Q: The target is a copper-binding protein from Betaproteobacteria: MKMHNILFLFLSTTLALSPASYAQEKVEEMSKGEIRKIDKATKKITIKHGEIKNLDMPGMTMVFQVKDPAMLDSVKPGDKVKFSAERSGGAIVVTDIQPDKQ

The starting minibinder is: SSLLDELSEEELELFIEIMERTYKEAPGGSPEAIIKAAYKIMDEFEVPAELFFKFRRIIKELVN

Predicted starting complex, target first:
Amino acid sequence: MKMHNILFLFLSTTLALSPASYAQEKVEEMSKGEIRKIDKATKKITIKHGEIKNLDMPGMTMVFQVKDPAMLDSVKPGDKVKFSAERSGGAIVVTDIQPDKQ
Amino acid sequence: SSLLDELSEEELELFIEIMERTYKEAPGGSPEAIIKAAYKIMDEFEVPAELFFKFRRIIKELVN
Repeated sequence: MKMHNILFLFLSTTLALSPASYAQEKVEEMSKGEIRKIDKATKKITIKHGEIKNLDMPGMTMVFQVKDPAMLDSVKPGDKVKFSAERSGGAIVVTDIQPDKQ
Repeated sequence: SSLLDELSEEELELFIEIMERTYKEAPGGSPEAIIKAAYKIMDEFEVPAELFFKFRRIIKELVN
């Protein structure tokens, strides 16, 4: 009877279809910073930031490119933020910015 | 090819100025002190992040 094999397959696929376990939060530690300047024409942002561990970069003030120009519309100079940055083809790009609400 | 060959003429002029300031900041300093001073000077110049990584590679090669 093939119905019992279907039930067993369903049980197996349930365990194998738990994508939340491999999508569990690889929380890449976001860096903290304060927005100093925004240049929408050149799609650049100047951030006074703390350590950026994935780039082995100490705390300093740097000019970054942004991956998505829309990020620049959500921040203003003086804003305290958390952000992620990475190397992409010889450039260093900000890939995510969010408010640093304490 | 040399790491210095990766720099444009303008980038090389900036690098030279940074290194002159760096050695004034850490005269006779250890490699560690020179690197730390270089980071301070690059911060003062607000260098683009891409250029920071080029300069850091060159500086680490020079002092190590």

Where do they meet?

A: Binder helices 3 and 4 and their connecting loop lie against a target loop and neighbouring strands. The target offers a hydrophobic patch including L55, M57, M60, M62 and I92, bordered by charged residues. All structures and binding outcomes here are predicted, not measured.

Q: Binder F52, in helix 4, rests on target M57, M60 and M62. What does F to R at position 52 do to affinity?

A: It reduces predicted affinity, and no reliable pose emerges. A charged arginine probably suits these methionines poorly. The starting design remains the template, the best so far, on which each variant is built.

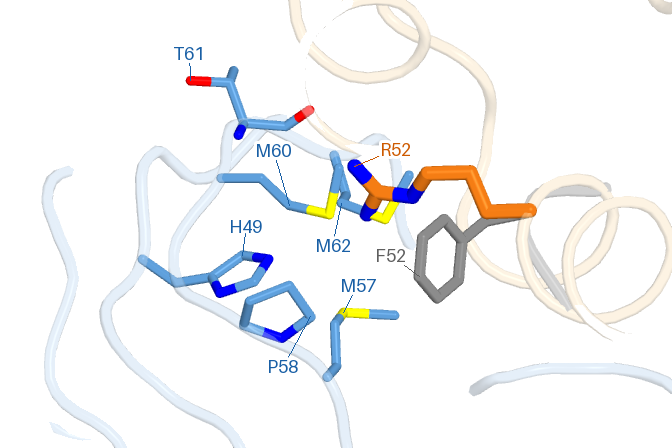
F to R at 52, overlaid on the earlier pose near target M57, M60 and M62, with the old side chain gray, the new orange and target residues blue. In every panel, a dashed line is a polar contact in that particular model; the text goes by what most predictions agree on, which may be fewer bonds.

Q: Binder K40, in helix 3, has no consistent target contact. Is binding diminished by K to R at position 40?

A: No, it is predicted to improve, and this becomes the template. The arginine makes no lasting contact either. Binder F52 now touches target P58, but the contacts don't show why.

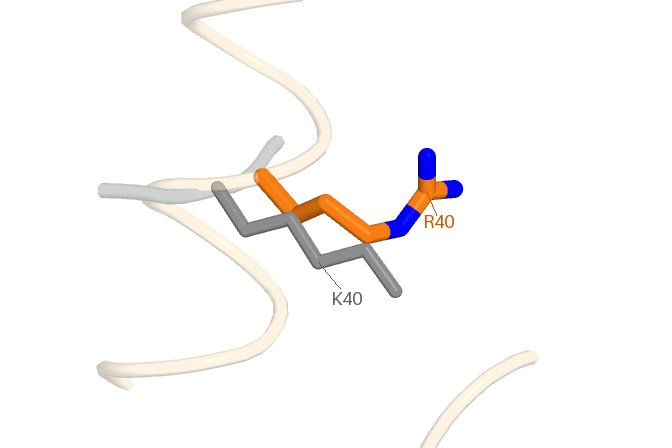
K to R at 40, with no target residue close enough to draw.

Q: Binder E50, in helix 4, lies against target A91. Is the binder worse after E to D at position 50?

A: Yes, it is modelled to bind worse. Aspartate only grazes target G90, A91 and I92, perhaps because it is one carbon shorter.

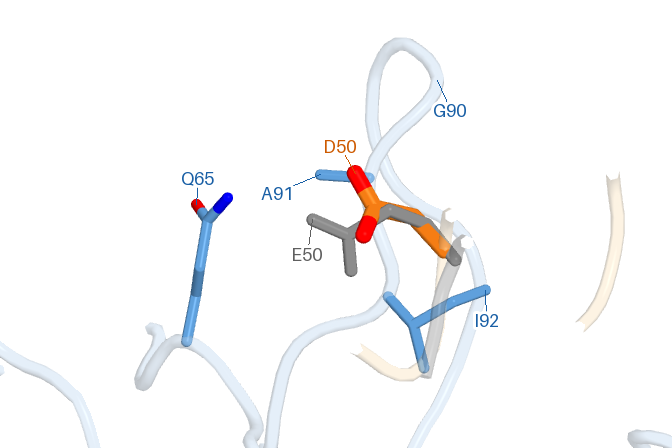
E to D at 50, near target Q65, G90, A91 and I92.

Q: Binder D43, in helix 3, touches target M60 and hydrogen-bonds to the target T61 backbone. Does D to S at position 43 outperform the template?

A: It does, by a large predicted margin, and is carried forward. Serine keeps the hydrogen bond and nestles against target T61, while binder M42 reaches target M60 and binder E46 reaches target T46. A small, neutral side chain may let the surfaces fit more closely.

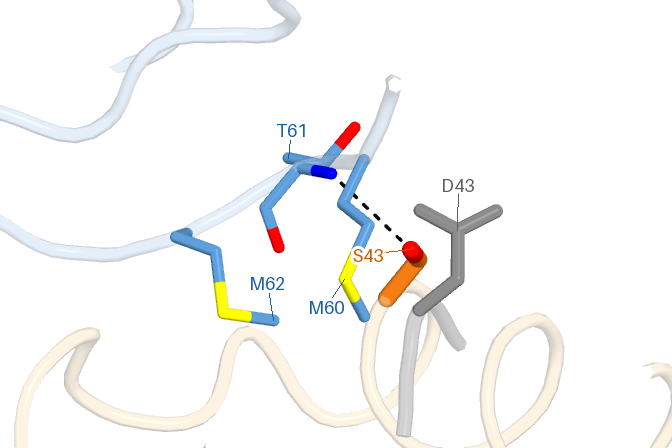
D to S at 43, beside target M60, T61 and M62.

Q: Binder E46, in the loop, touches target T46 and forms a salt bridge with target K37. If built, would the variant with E to D at position 46 beat the template?

A: Probably not; it is predicted to fall far short. Aspartate holds no steady contact, suggesting that the charge is of little use without glutamate's reach.

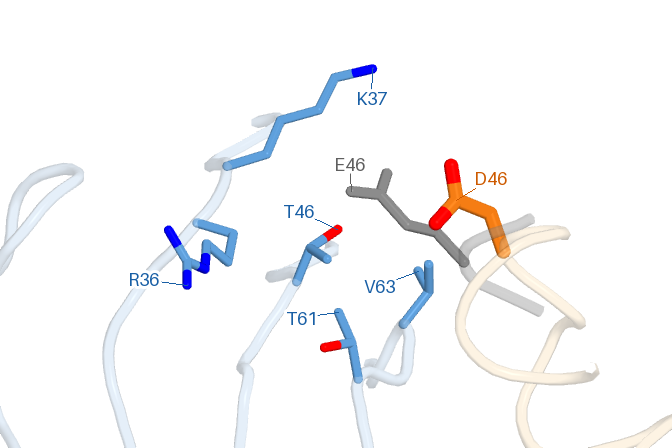
E to D at 46, near target K37, T46 and T61.

Q: In helix 4, binder A49 shares a backbone hydrogen bond with target V63 and touches target F64 and I92. Binder F53 meets target L55, M57, R87 and I92. Can I order A to S at position 49 with F to Y at position 53 without losing binding?

A: No, binding is expected to drop. Serine adds a hydrogen bond to the target V63 backbone, and tyrosine adds one to the target L55 backbone but loses target M57. Burying hydroxyls may cost more than these bonds repay, though neither mutation can be blamed alone.

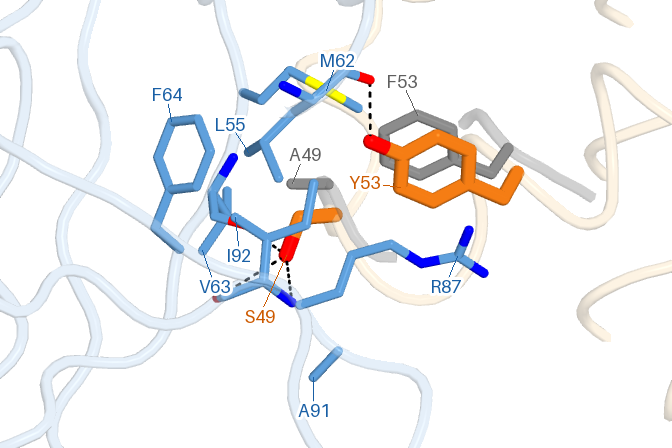
A to S at 49 and F to Y at 53, among target L55, V63, F64 and I92.

Q: Binder S43 sits against target T61 and bonds to its backbone. What does S to T at position 43 do to affinity?

A: It sharply reduces predicted affinity. Threonine still touches target T61 but loses the hydrogen bond, possibly because its extra methyl turns the hydroxyl away.

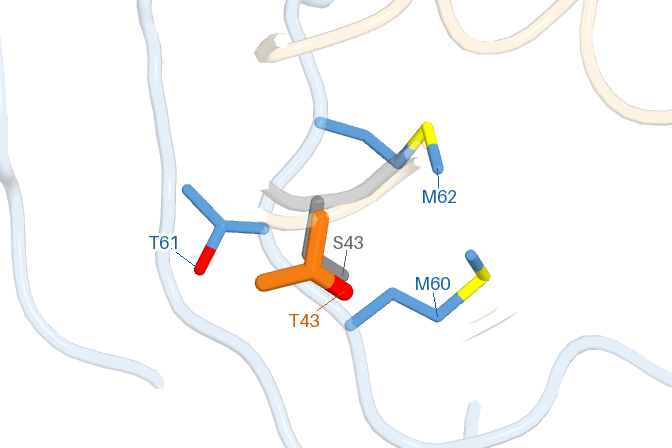
S to T at 43, beside target M60, T61 and M62.

Q: Binder E50 still touches target A91 in the current template. Is binding diminished by E to D at position 50 here?

A: Yes, computed binding is diminished. Aspartate keeps that contact, but binder S43 shifts its packing from target T61 to M60, and binder M42 loses target M60. The shorter side chain may alter how the binder sits.

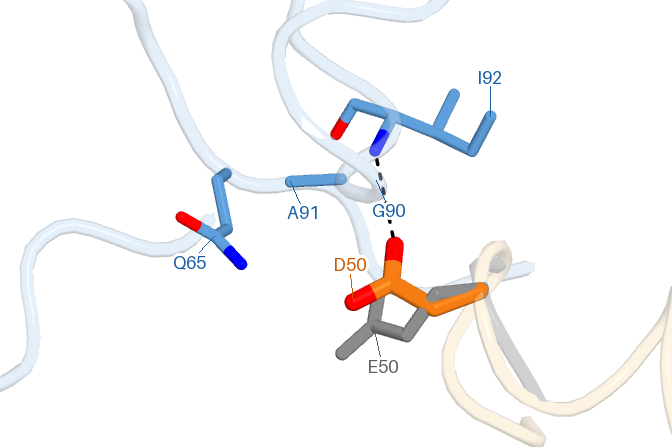
E to D at 50, near target Q65 and A91, with the old binder overlaid on the new pose.

Q: Binder A49 pairs with the target V63 backbone and touches target F64 and I92. Is the binder worse after A to V at position 49?

A: Yes, it is predicted to bind worse. Valine keeps those contacts and adds target M57, and binder E50 gains hydrogen bonds to target Q65 and I92. However, binder M42, S43 and F52 lose packing against target M60, T61 and P58 respectively, with S43 moving onto M60. The extra bulk probably displaces its neighbours.

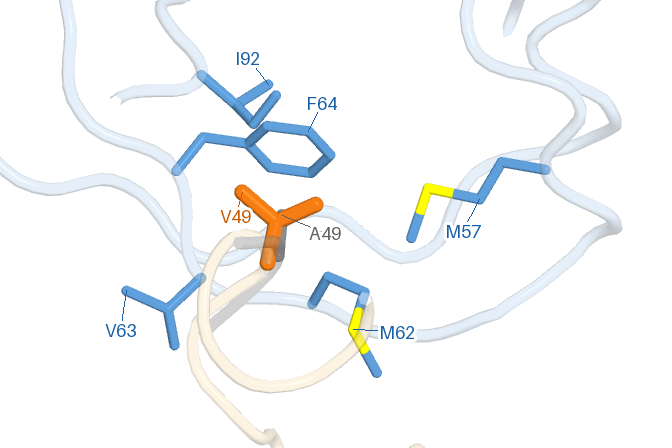
A to V at 49, among target M57, V63, F64 and I92.

Q: Binder S43 bonds to target T61, and binder F52 covers target M57, P58 and M60. Does S to D at position 43 with F to S at position 52 outperform the template?

A: No, it underperforms heavily in the predictions. Aspartate keeps the backbone bond, but serine 52 touches only target M62. Among other shifts, binder R56 loses its salt bridge to target D56, while binder E50 gains one to target R87. Restoring aspartate and removing the ring plausibly both hurt.

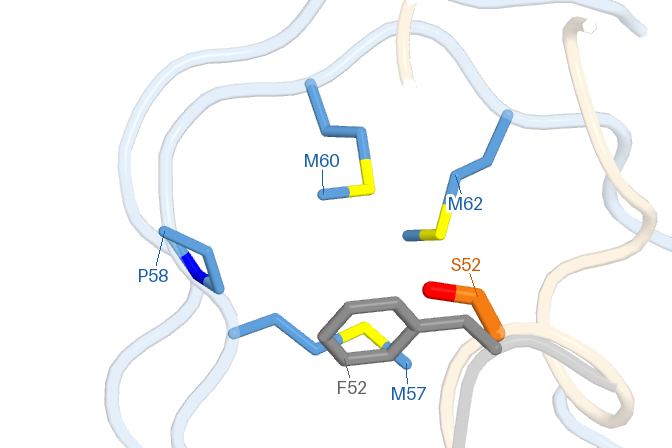
F to S at 52, near target M57, P58, M60 and M62.

Q: Binder A33, in helix 3, has no regular target partner, while binder S43 has target T61. Would A to E at position 33 with S to D at position 43 beat the template?

A: Probably not; its modelled binding falls short. Glutamate finds no partner. Aspartate bonds to target T61 and touches target M60, but the contacts that binder M42 and E46 gained with serine disappear. That fits the earlier preference for serine, although position 33 could contribute.

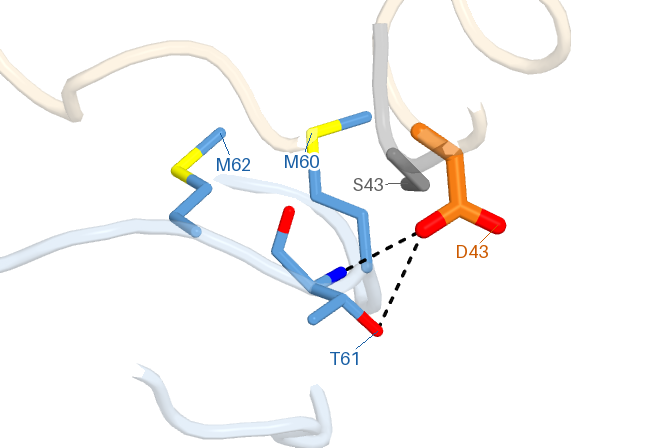
S to D at 43, beside target M60, T61 and M62.

Q: Binder A49 sits against target V63, F64 and I92. Can I order A to Q at position 49 without losing binding?

A: No, expect a large drop, with no dependable pose predicted. Glutamine is probably too large for a spot where the backbones approach so closely.

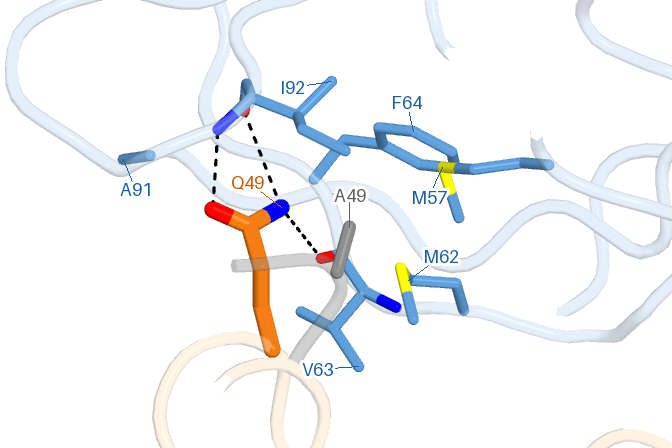
A to Q at 49, near target M62, V63, F64 and I92.

Q: Binder E46 pairs with target K37 and touches target T46. What does E to F at position 46 do to affinity?

A: It greatly lowers computed affinity, and the binder cannot be placed with confidence. Phenylalanine cannot form the salt bridge, which is a likely cause.

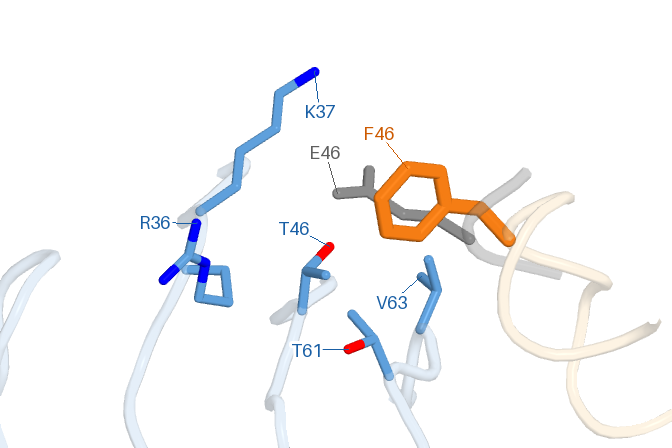
E to F at 46, near target K37, T46 and T61.

Q: Binder P48, in the loop, only brushes target M62 and V63, while binder F53 contacts target L55, M57, R87 and I92. Is binding diminished by P to E at position 48 with F to M at position 53?

A: No, predicted binding is enhanced, and both mutations join the template. Glutamate lies against target V63 and forms a salt bridge with target K44. Methionine retains target L55, M57 and I92, and binder R56 gains a bond to the target L55 backbone. The new charge pair, the flexible hydrophobic side chain or both may be responsible.

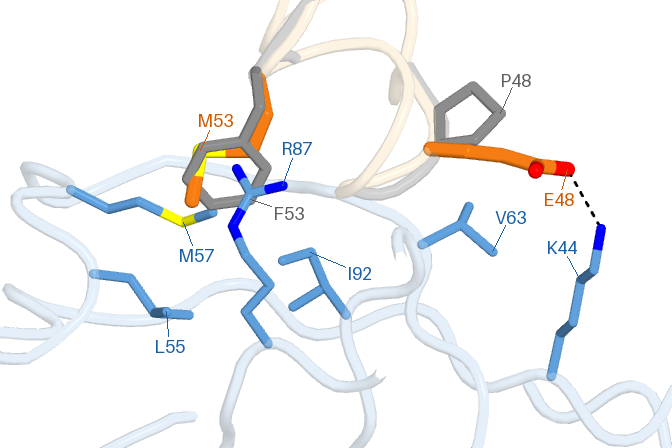
P to E at 48 and F to M at 53, near target K44, L55, M57 and V63, with the old binder overlaid on the new pose.

Q: Binder Y39, in helix 3, leans on target P58. Is the binder worse after Y to S at position 39?

A: Yes, it is modelled to bind worse. Serine only skims target M60. Aromatic rings pack well against proline, and serine is presumably too small to substitute.

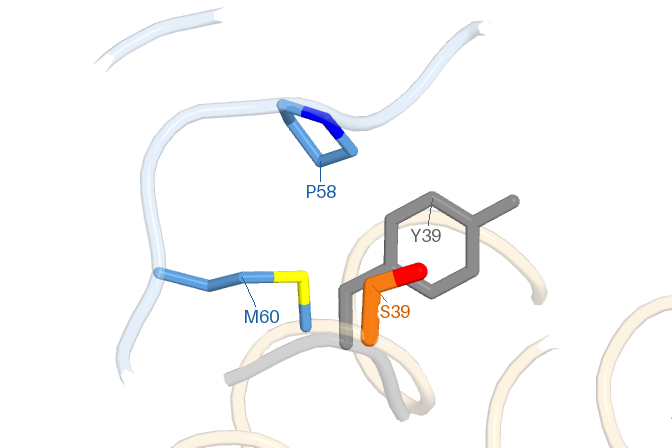
Y to S at 39, near target P58 and M60.

Q: Binder I18, in helix 2, makes no sustained target contact. Does I to V at position 18 outperform the template?

A: No, predicted performance is on par, so the template stays. Valine does not engage the target either.

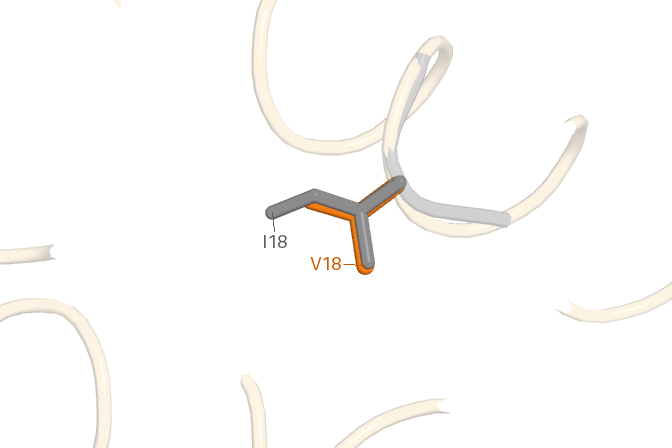
I to V at 18, with no target residue close enough to draw.

Q: Binder L62, in helix 4, also lacks a steady partner. Would L to M at position 62 beat the template?

A: Probably not; they are predicted to be about even, and the template stands. Methionine gains no lasting contact, and binder A49 loses target M62 at no evident cost.

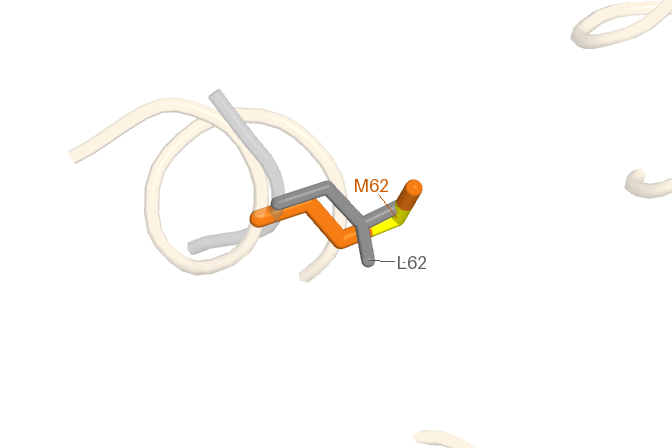
L to M at binder position 62, with no target residue in range.

Q: Binder A33 and binder V63, in helices 3 and 4, have no stable target contacts. Can I order A to K at position 33 with V to L at position 63 without losing binding?

A: Yes, binding is expected to hold steady, probably because neither new residue engages the target. The template is unchanged.

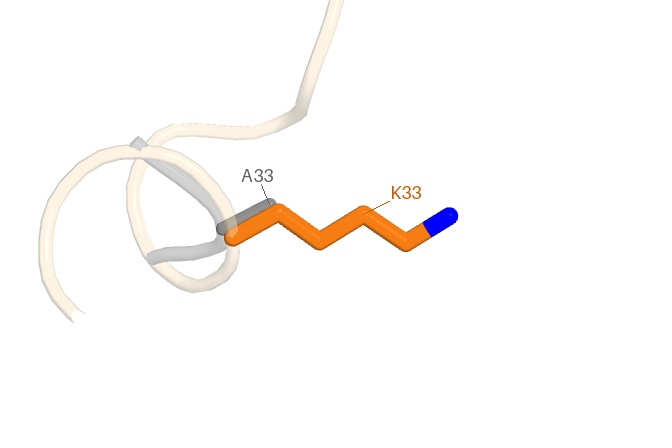
A to K at 33, with no target residue in range.

Q: Which design is best overall?

A: It carries K to R at position 40, D to S at 43, P to E at 48 and F to M at 53. Its interface is confidently modelled, and it is predicted to bind far better than the start.

Its sequence is: SSLLDELSEEELELFIEIMERTYKEAPGGSPEAIIKAAYRIMSEFEVEAELFMKFRRIIKELVN

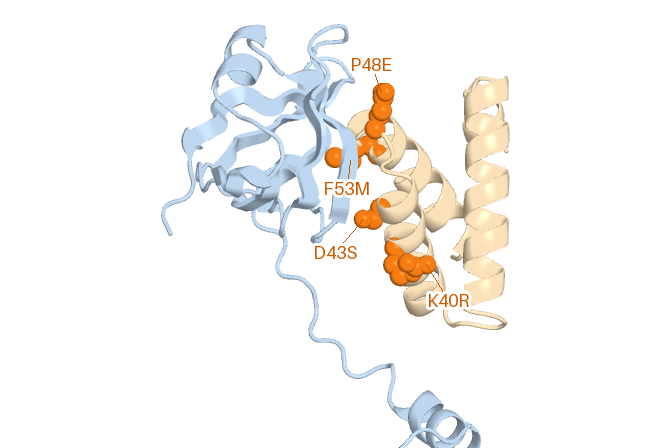
The final complex, with the target pale blue, the binder pale orange and side chains that differ from the start as orange spheres.

Q: What does this target want from a binder?

A: The predictions favor hydrophobic cover for its methionine-rich patch: binder F52 on target M57, M60 and M62, binder M53 on target L55, M57 and I92, and binder Y39 on target P58. Near the target backbone at T61 and V63, they favor small binder residues, serine at 43 and alanine at 49.

Around the edge, they favor binder glutamates at 46, reaching target K37, and at 50, beside target Q65 and A91. Glutamate at 48 reaches target K44, though its benefit appears only together with methionine at 53. Binder R56 bonds to the backbone of target L55 and D56, and arginine at binder position 40 helps for unclear reasons.

In the binder, the predictions argue against shortening E46 or E50, removing the charge at 46, enlarging S43 or A49, and replacing the rings at 39 and 52 with small or charged side chains.